# Swapping side chains on a minibinder for a DinB family protein

The starting design is a 94-residue minibinder, largely helical, and it has no well-defined position on its target, a DinB family protein from Flavobacterium. All structures and binding outcomes here come from computation, not experiment. Each mutant is compared with the current lead, the best design so far.

Target: MHTLASQLIAEITAFERQFHEGHISGFEVKSGESIWSKKEILGHLIDSARYNLERFTEIQYAENPYTVRQYNQDKQVKANQYQQRESSELLLLWSALNRQIAFIMQCQTTETLALPLLLPDGTTSDLRFLMTDYIHHIQHHLIEIRK

Starting design: SDDDDEQLRQIKRELKSLRRRFEENGLVPSEASYQLERAERIIDRNAPPELKRKLKRVLGYMSEAADLWKRAQGGDDEAYEEYKDELRRARDAL

Modelled complex:
């Protein structure tokens, strides 16, 4: 069975190759102020990595259950000015954050994956769900960037 | 059954959360698209068969609202009125 970490490393490696080979068309095209460019979508994935790296580490020592708090995705992308950043530096940052996340995923046991958490809507879940959903979120947006 | 009621409540909470994001933060089409796909997966796995079609119809209204919101951000005032109507249809169908 593939581990969560192996799935994430595969996503990182495939996207790095596609980016370096110039296979991402229209990466910097901005269609409107309220529509993210592909570059800003990568920026959103950087924001997601920052927040989730914190969540995946804090849950291991926080009082049970760990509370997941939402962040404002659009305000984060605007504040970080990703459209104005060098694209290769964004890729490097995204890759580095996700390699650390993959390492944390490798360190999990059956017991830690069962650690309980509260989602923002008040429902109870666990670390396994949060890490699985994190990978689904990346896969969704990488498909969007590749279009 | 009680399990069906709990699952329905969970699905409704997730749809209400998505609608609140539309209202508070403006529509970001890329993230709205993810949230709609996630909701569909939850419905497919957890909704009782007799309710699945109704809940997917609600998702249809919300998907249309997301498209209308994108057009409204481009200055289409008629699309903004249609967007509000479509969200109302989604709420009423829940």
């Amino acid at each position: 069975m593939h581990t969560l970490a192996s799935q994430l490393i595969a996503e990182i490696t495939a996207f790095e190759r596609q980016f370096h080979e110039g296979h991402i068309s229209g990466f910097e095209v901005k269609s409107g102020e309220s529509i993210w460019s592909k570059k800003e979508i990568l920026g959103h994935l950087i924001d997601s990595a920052r927040y989730n790296l914190e969540r995946f580490t804090e849950i291991q020592y926080a009082e049970n259950p760990y509370t997941v708090r939402q962040y404002n995705q659009d305000k984060q992308v605007k504040a970080n000015q990703y459209q104005q950043r060098e694209s290769s530096e964004l890729l490097l940052l995204w890759s580095a954050l996700n390699r650390q996340i993959a390492f944390i995923m490798q360190c999990q046991t059956t017991e830690t994956l069962a650690l309980p958490l509260l989602l923002p809507d008040g429902t109870t879940s666990d670390l396994r769900f949060l890490m699985t959903d994190y990978i689904h979120h990346i896969q969704h947006h990488l498909i969007e960037i590749r279009k | 059954s009680d399990d069906d009621d709990e699952q329905l409540r969970q699905i409704k909470r997730e749809l209400k959360s998505l609608r609140r994001r539309f209202e508070e933060n403006g529509l970001v089409p890329s993230e709205a698209s993810y949230q709609l796909e996630r909701a569909e997966r939850i419905i497919d796995r957890n909704a009782p068969p007799e309710l699945k079609r109704k809940l997917k119809r609600v998702l249809g209204y919300m998907s249309e609202a997301a498209d209308l919101w994108k057009r409204a951000q481009g200055g289409d005032d008629e699309a903004y009125e249609e967007y509000k109507d479509e969200l109302r249809r989604a709420r009423d169908a829940l």

## L27->Y

Is the L27->Y mutant a stronger binder? No, it is predicted to be weaker. This binder loop position trades leucine for a larger aromatic, but neither version docks convincingly, so contacts offer no explanation.

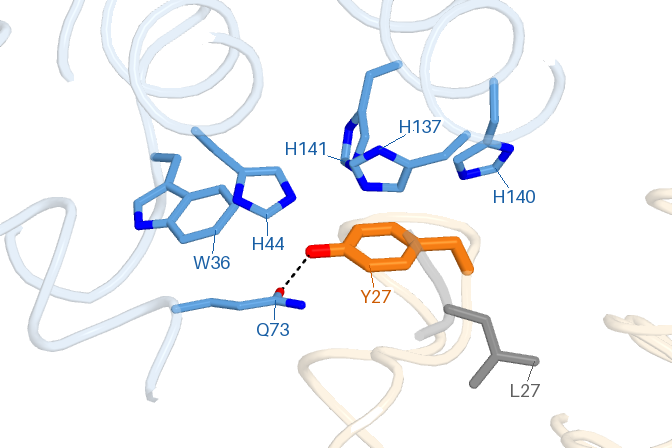
L27->Y near target W36 and H44, with the old binder laid onto the new pose; old side chains are gray, new ones orange and target residues blue. Throughout, dashed lines are the polar contacts of just the one model drawn; the discussion ignores those that don't recur across predictions.

## E37->K

If built, would E37->K beat the current lead? Probably not; it is expected to fall short. The swap reverses a charge on the binder's second helix, and the placement stays too uncertain to say why that hurts.

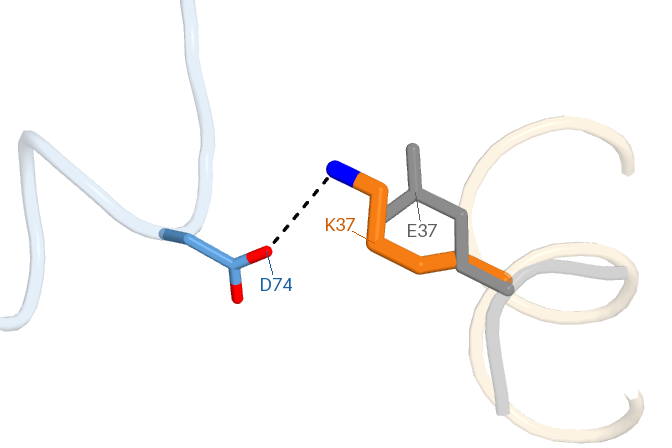
E37->K and target D74, with the old binder laid onto the new pose.

## Q10->E/P29->I/R38->A

Is binding worse or better with Q10->E/P29->I/R38->A? Worse, by prediction. The binder's first helix gains an acid, while the second loses a proline and a positive charge. No reliable pose emerges, and no single swap can be blamed.

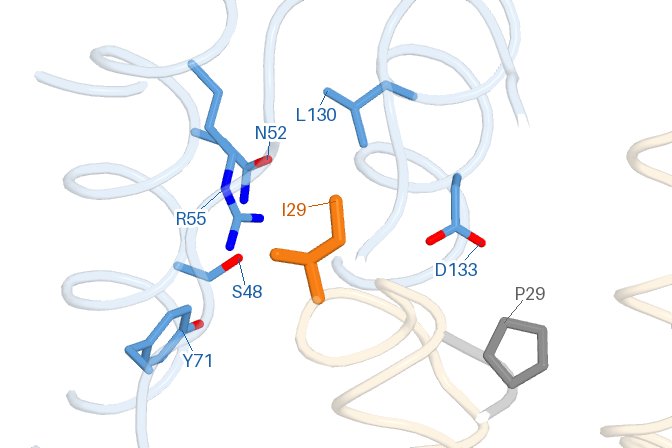
P29->I with target N52, R55 and Y71, the old binder laid onto the new pose.

## V28->A

How does binding shift, if at all, with V28->A? Predicted binding shifts upward. The binder now settles onto the target, with A28, in the loop before the second helix, resting against target W36. Alanine's small methyl group may allow a close approach that branched valine obstructs. This mutant becomes the current lead.

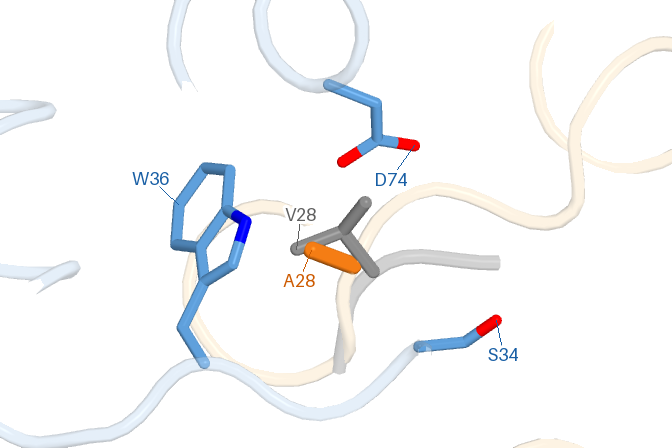
V28->A with target S34, W36 and D74.

## P29->T

Is P29->T deleterious to binding? Yes, severely so in the model. Binder P29 only grazes target S34, yet with threonine the pose is no longer dependable. Proline's rigid ring may matter mainly for shaping the start of the second helix.

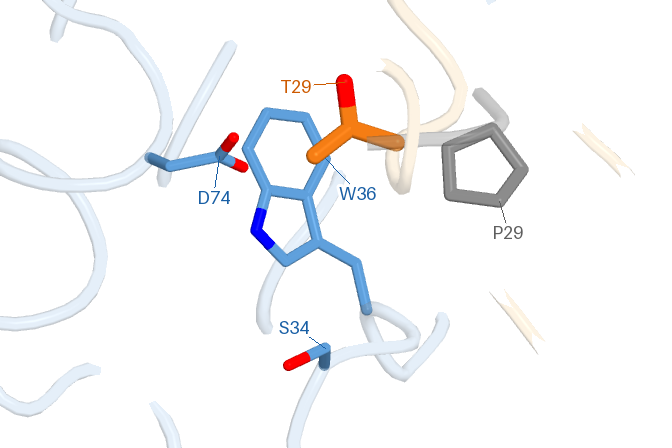
P29->T with target S34, W36 and D74.

## K70->E

Is K70->E favourable or unfavourable? Neither; it is predicted to be about neutral. On the binder's third helix, lysine brushes target I35 and glutamate sits more fully against it. A hydrophobic neighbour plausibly cares little about the sign of the charge. The current lead keeps lysine.

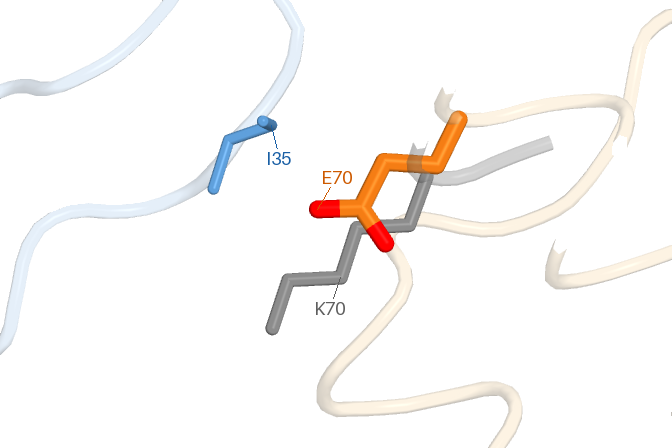
K70->E beside target I35.

## E14->D

Does E14->D make a stronger binder? No, the prediction is weaker binding. E14, on the binder's first helix, lies against target D121, putting two negative charges together. Aspartate keeps that charge on a shorter side chain that suits helices less well, and the docking becomes uncertain.

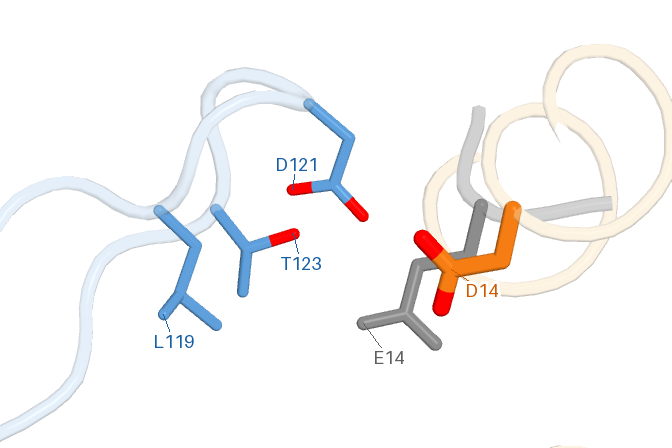
E14->D with target L119, D121 and T123.

## E14->M

Would E14->M outdo the current lead? Most likely yes, by a wide predicted margin. Uncharged methionine makes only light contact with target D121 and T123, but its neighbours engage. Binder Q10 gains a hydrogen bond to the backbone of target T124, while binder R13 and S17 settle against target G122 and D121, respectively.

Given the aspartate result, the likely explanation is that removing charge repulsion lets the first helix lie along this strand and loop. The swap joins V28->A in the current lead.

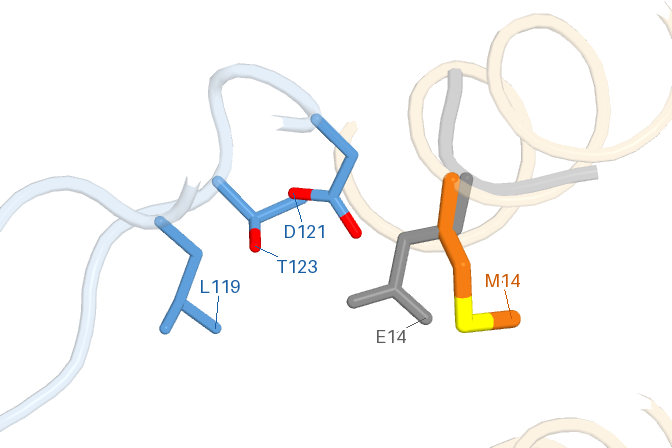
E14->M with target L119, D121 and T123.

## R21->Q/S33->Q/R38->Q

Is binding worse or better with R21->Q/S33->Q/R38->Q? Far worse, the model says. In the current lead, binder R21 hydrogen-bonds to target Q73, and binder S33 skims target H140. Binder R38 lies against target F129 and forms a salt bridge with target D133, which neutral glutamine cannot reproduce. The mutant has no trustworthy pose, though the damage cannot be divided among the swaps.

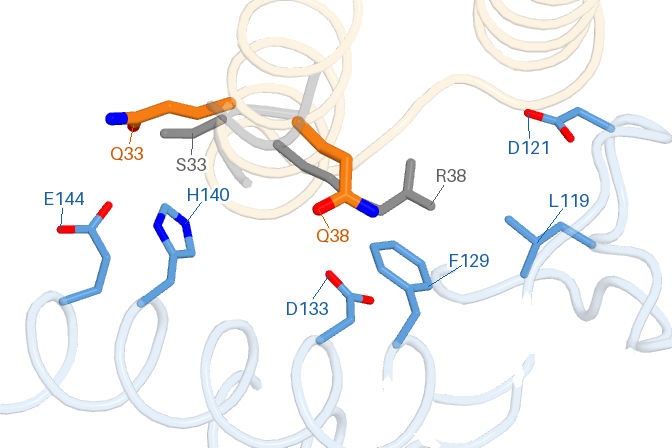
R38->Q and S33->Q with target F129, D133, H140 and E144.

## R21->Q/S30->P/L36->A

Which way does binding move with R21->Q/S30->P/L36->A? Downward, by prediction. Binder position 21 loses its hydrogen bond to target Q73 and merely brushes target Q70. Binder S30, early in the second helix, nestles against target W36 and I41 and hydrogen-bonds to target E144. Proline keeps only I41 and adds a backbone hydrogen bond to target H140.

Binder position 36 has no lasting contact either way. Elsewhere, binder E31 leaves target W36 and binder Q73 leaves target S34. Any of these losses could contribute.

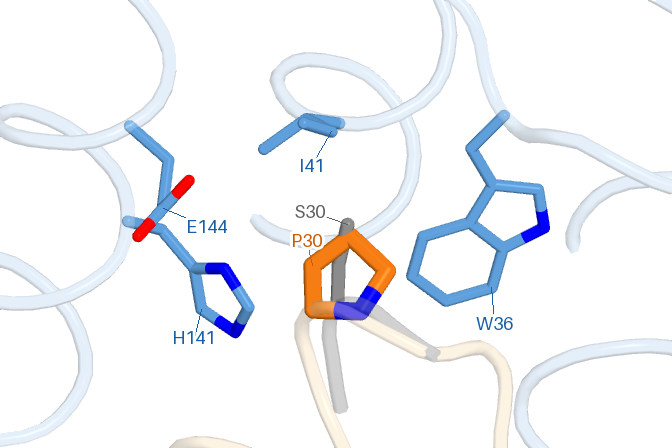
S30->P with target W36, I41, H141 and E144.

## S30->N

Does S30->N harm binding? Yes, the predicted harm is large. Asparagine still meets target W36 but loses target I41 and the hydrogen bond to target E144. Binder E31 again slips off W36. Like proline, asparagine fails to reproduce serine's contacts, suggesting a snug site that suits a small hydroxyl.

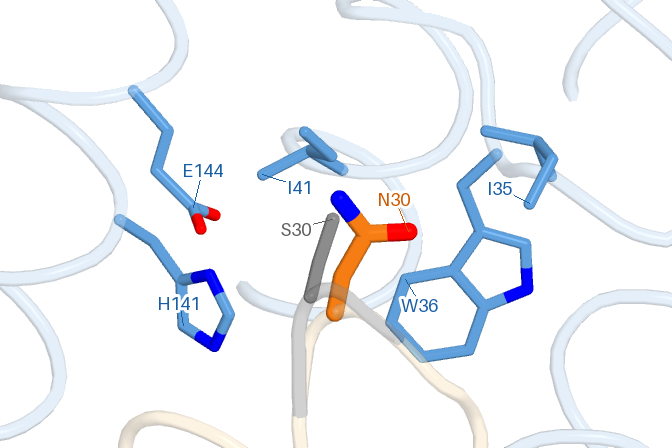
S30->N with target W36, I41, H141 and E144.

## Q7->N/F22->L/R45->E

Is Q7->N/F22->L/R45->E favourable or unfavourable? Favourable, as modelled. Positions 7 and 22, on the binder's first helix, make no persistent target contact before or after. On the second helix, position 45 gives up a faint touch on target F129, while nearby binder R41 gains a hydrogen bond to target H136.

The benefit may be indirect, and it cannot be assigned to one swap. All three enter the current lead.

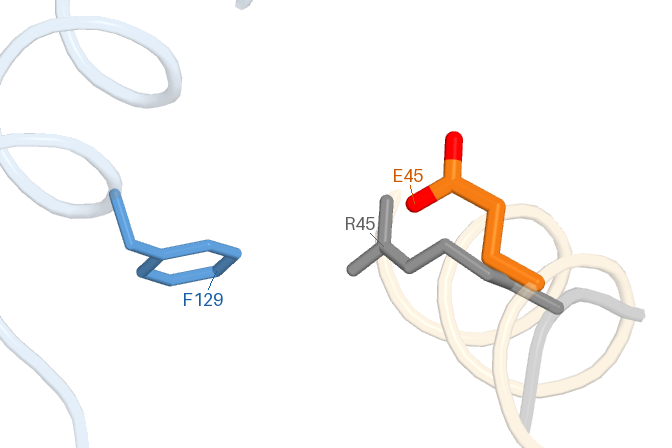
R45->E near target F129.

## Y34->E

Is the Y34->E mutant a stronger binder? No, it is predicted to be much weaker. From the binder's second helix, Y34 lies across target H136, H137 and H140. It hydrogen-bonds to the side chain and backbone of target D133, and through its own backbone to H140.

With glutamate, the binder has no clear placement. Losing the ring and bringing an acid toward D133 probably both count against it.

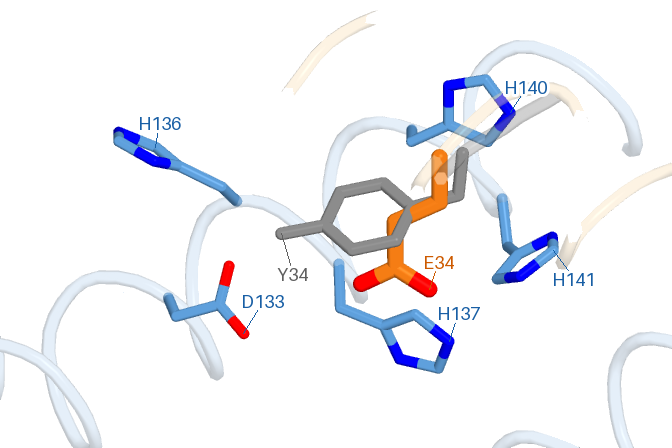
Y34->E with target D133, H136, H137 and H140, the mutant laid onto the earlier design's pose.

## N25->L/A28->S/R41->K

Would N25->L/A28->S/R41->K beat the current lead? Probably not; it is expected to fall far short. In the binder's loop, position 25 loses a slight contact with target D74, while S28 stays on target W36 and adds a backbone hydrogen bond to D74.

Binder R41 forms a salt bridge with target D133 and both leans on and hydrogen-bonds to target H136. Lysine keeps the charge but none of these contacts. That is a plausible cause, although the loop swaps may share the blame.

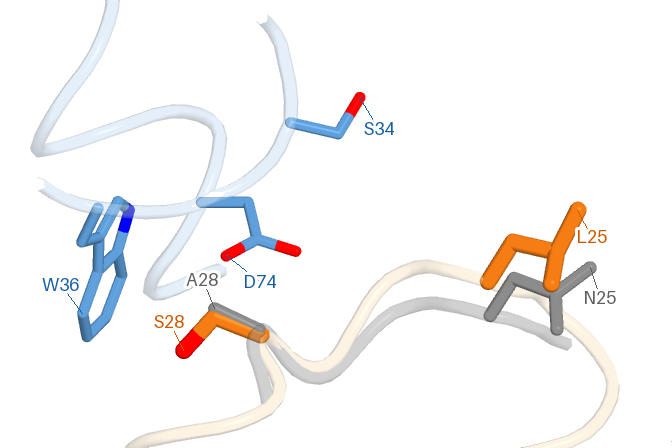
A28->S and N25->L with target S34, W36 and D74.

## R41->S

Is binding worse or better with R41->S? Worse, according to the prediction. Serine loses arginine's hold on target D133 and H136, and added packing between binder Y34 and D133 does not make up for it. Since lysine also loses these contacts, the site seems to need arginine's reach and flat, hydrogen-bonding tip as well as its charge.

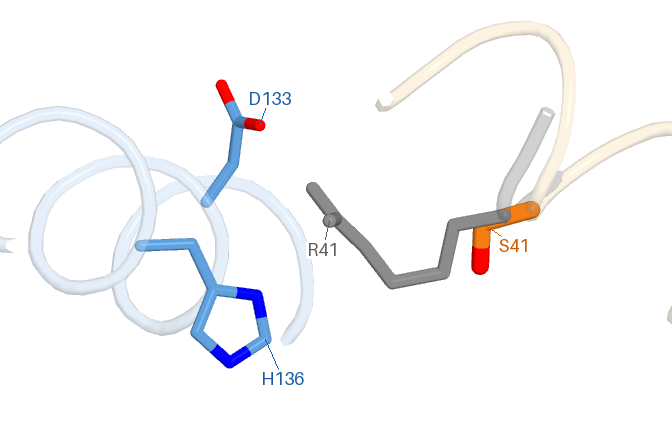
R41->S with target D133 and H136.

## The best design

The best design carries Q7->N/E14->M/F22->L/V28->A/R45->E. It is predicted to bind far better than the start, with a confidently modelled interface.

Final design: SDDDDENLRQIKRMLKSLRRRLEENGLAPSEASYQLERAERIIDENAPPELKRKLKRVLGYMSEAADLWKRAQGGDDEAYEEYKDELRRARDAL

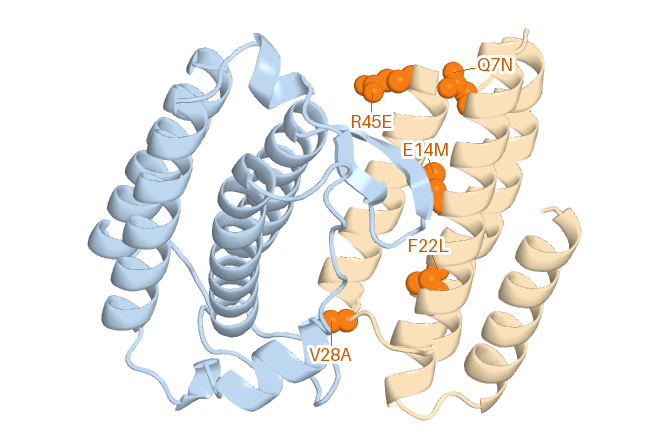
The final complex, with the target pale blue, the binder pale orange and side chains that differ from the start as orange spheres.

## What this target wants

The predictions favor an interface centred on the binder's second helix. They prefer tyrosine at 34, against the target's histidines, and arginine at 41, beside target D133 and H136. Binder R38 also pairs with D133, though it is never swapped alone. Binder E31 hydrogen-bonds to target H44, H137 and H141, and binder S33 and E37 to target H140.

Near target W36, the predictions favor compact binder residues: alanine at 28, proline at 29 and serine at 30. Along target D121 to T124, they favor an uncharged residue such as methionine at binder position 14, with Q10, R13 and S17 making the contacts. Binder R21 adds a hydrogen bond to target Q73, while binder position 70 accepts either lysine or glutamate.

The changes to avoid, by these predictions, are acids facing target D121 or D133, bulkier side chains at binder positions 28 and 30, and the loss of binder P29, Y34 or R41.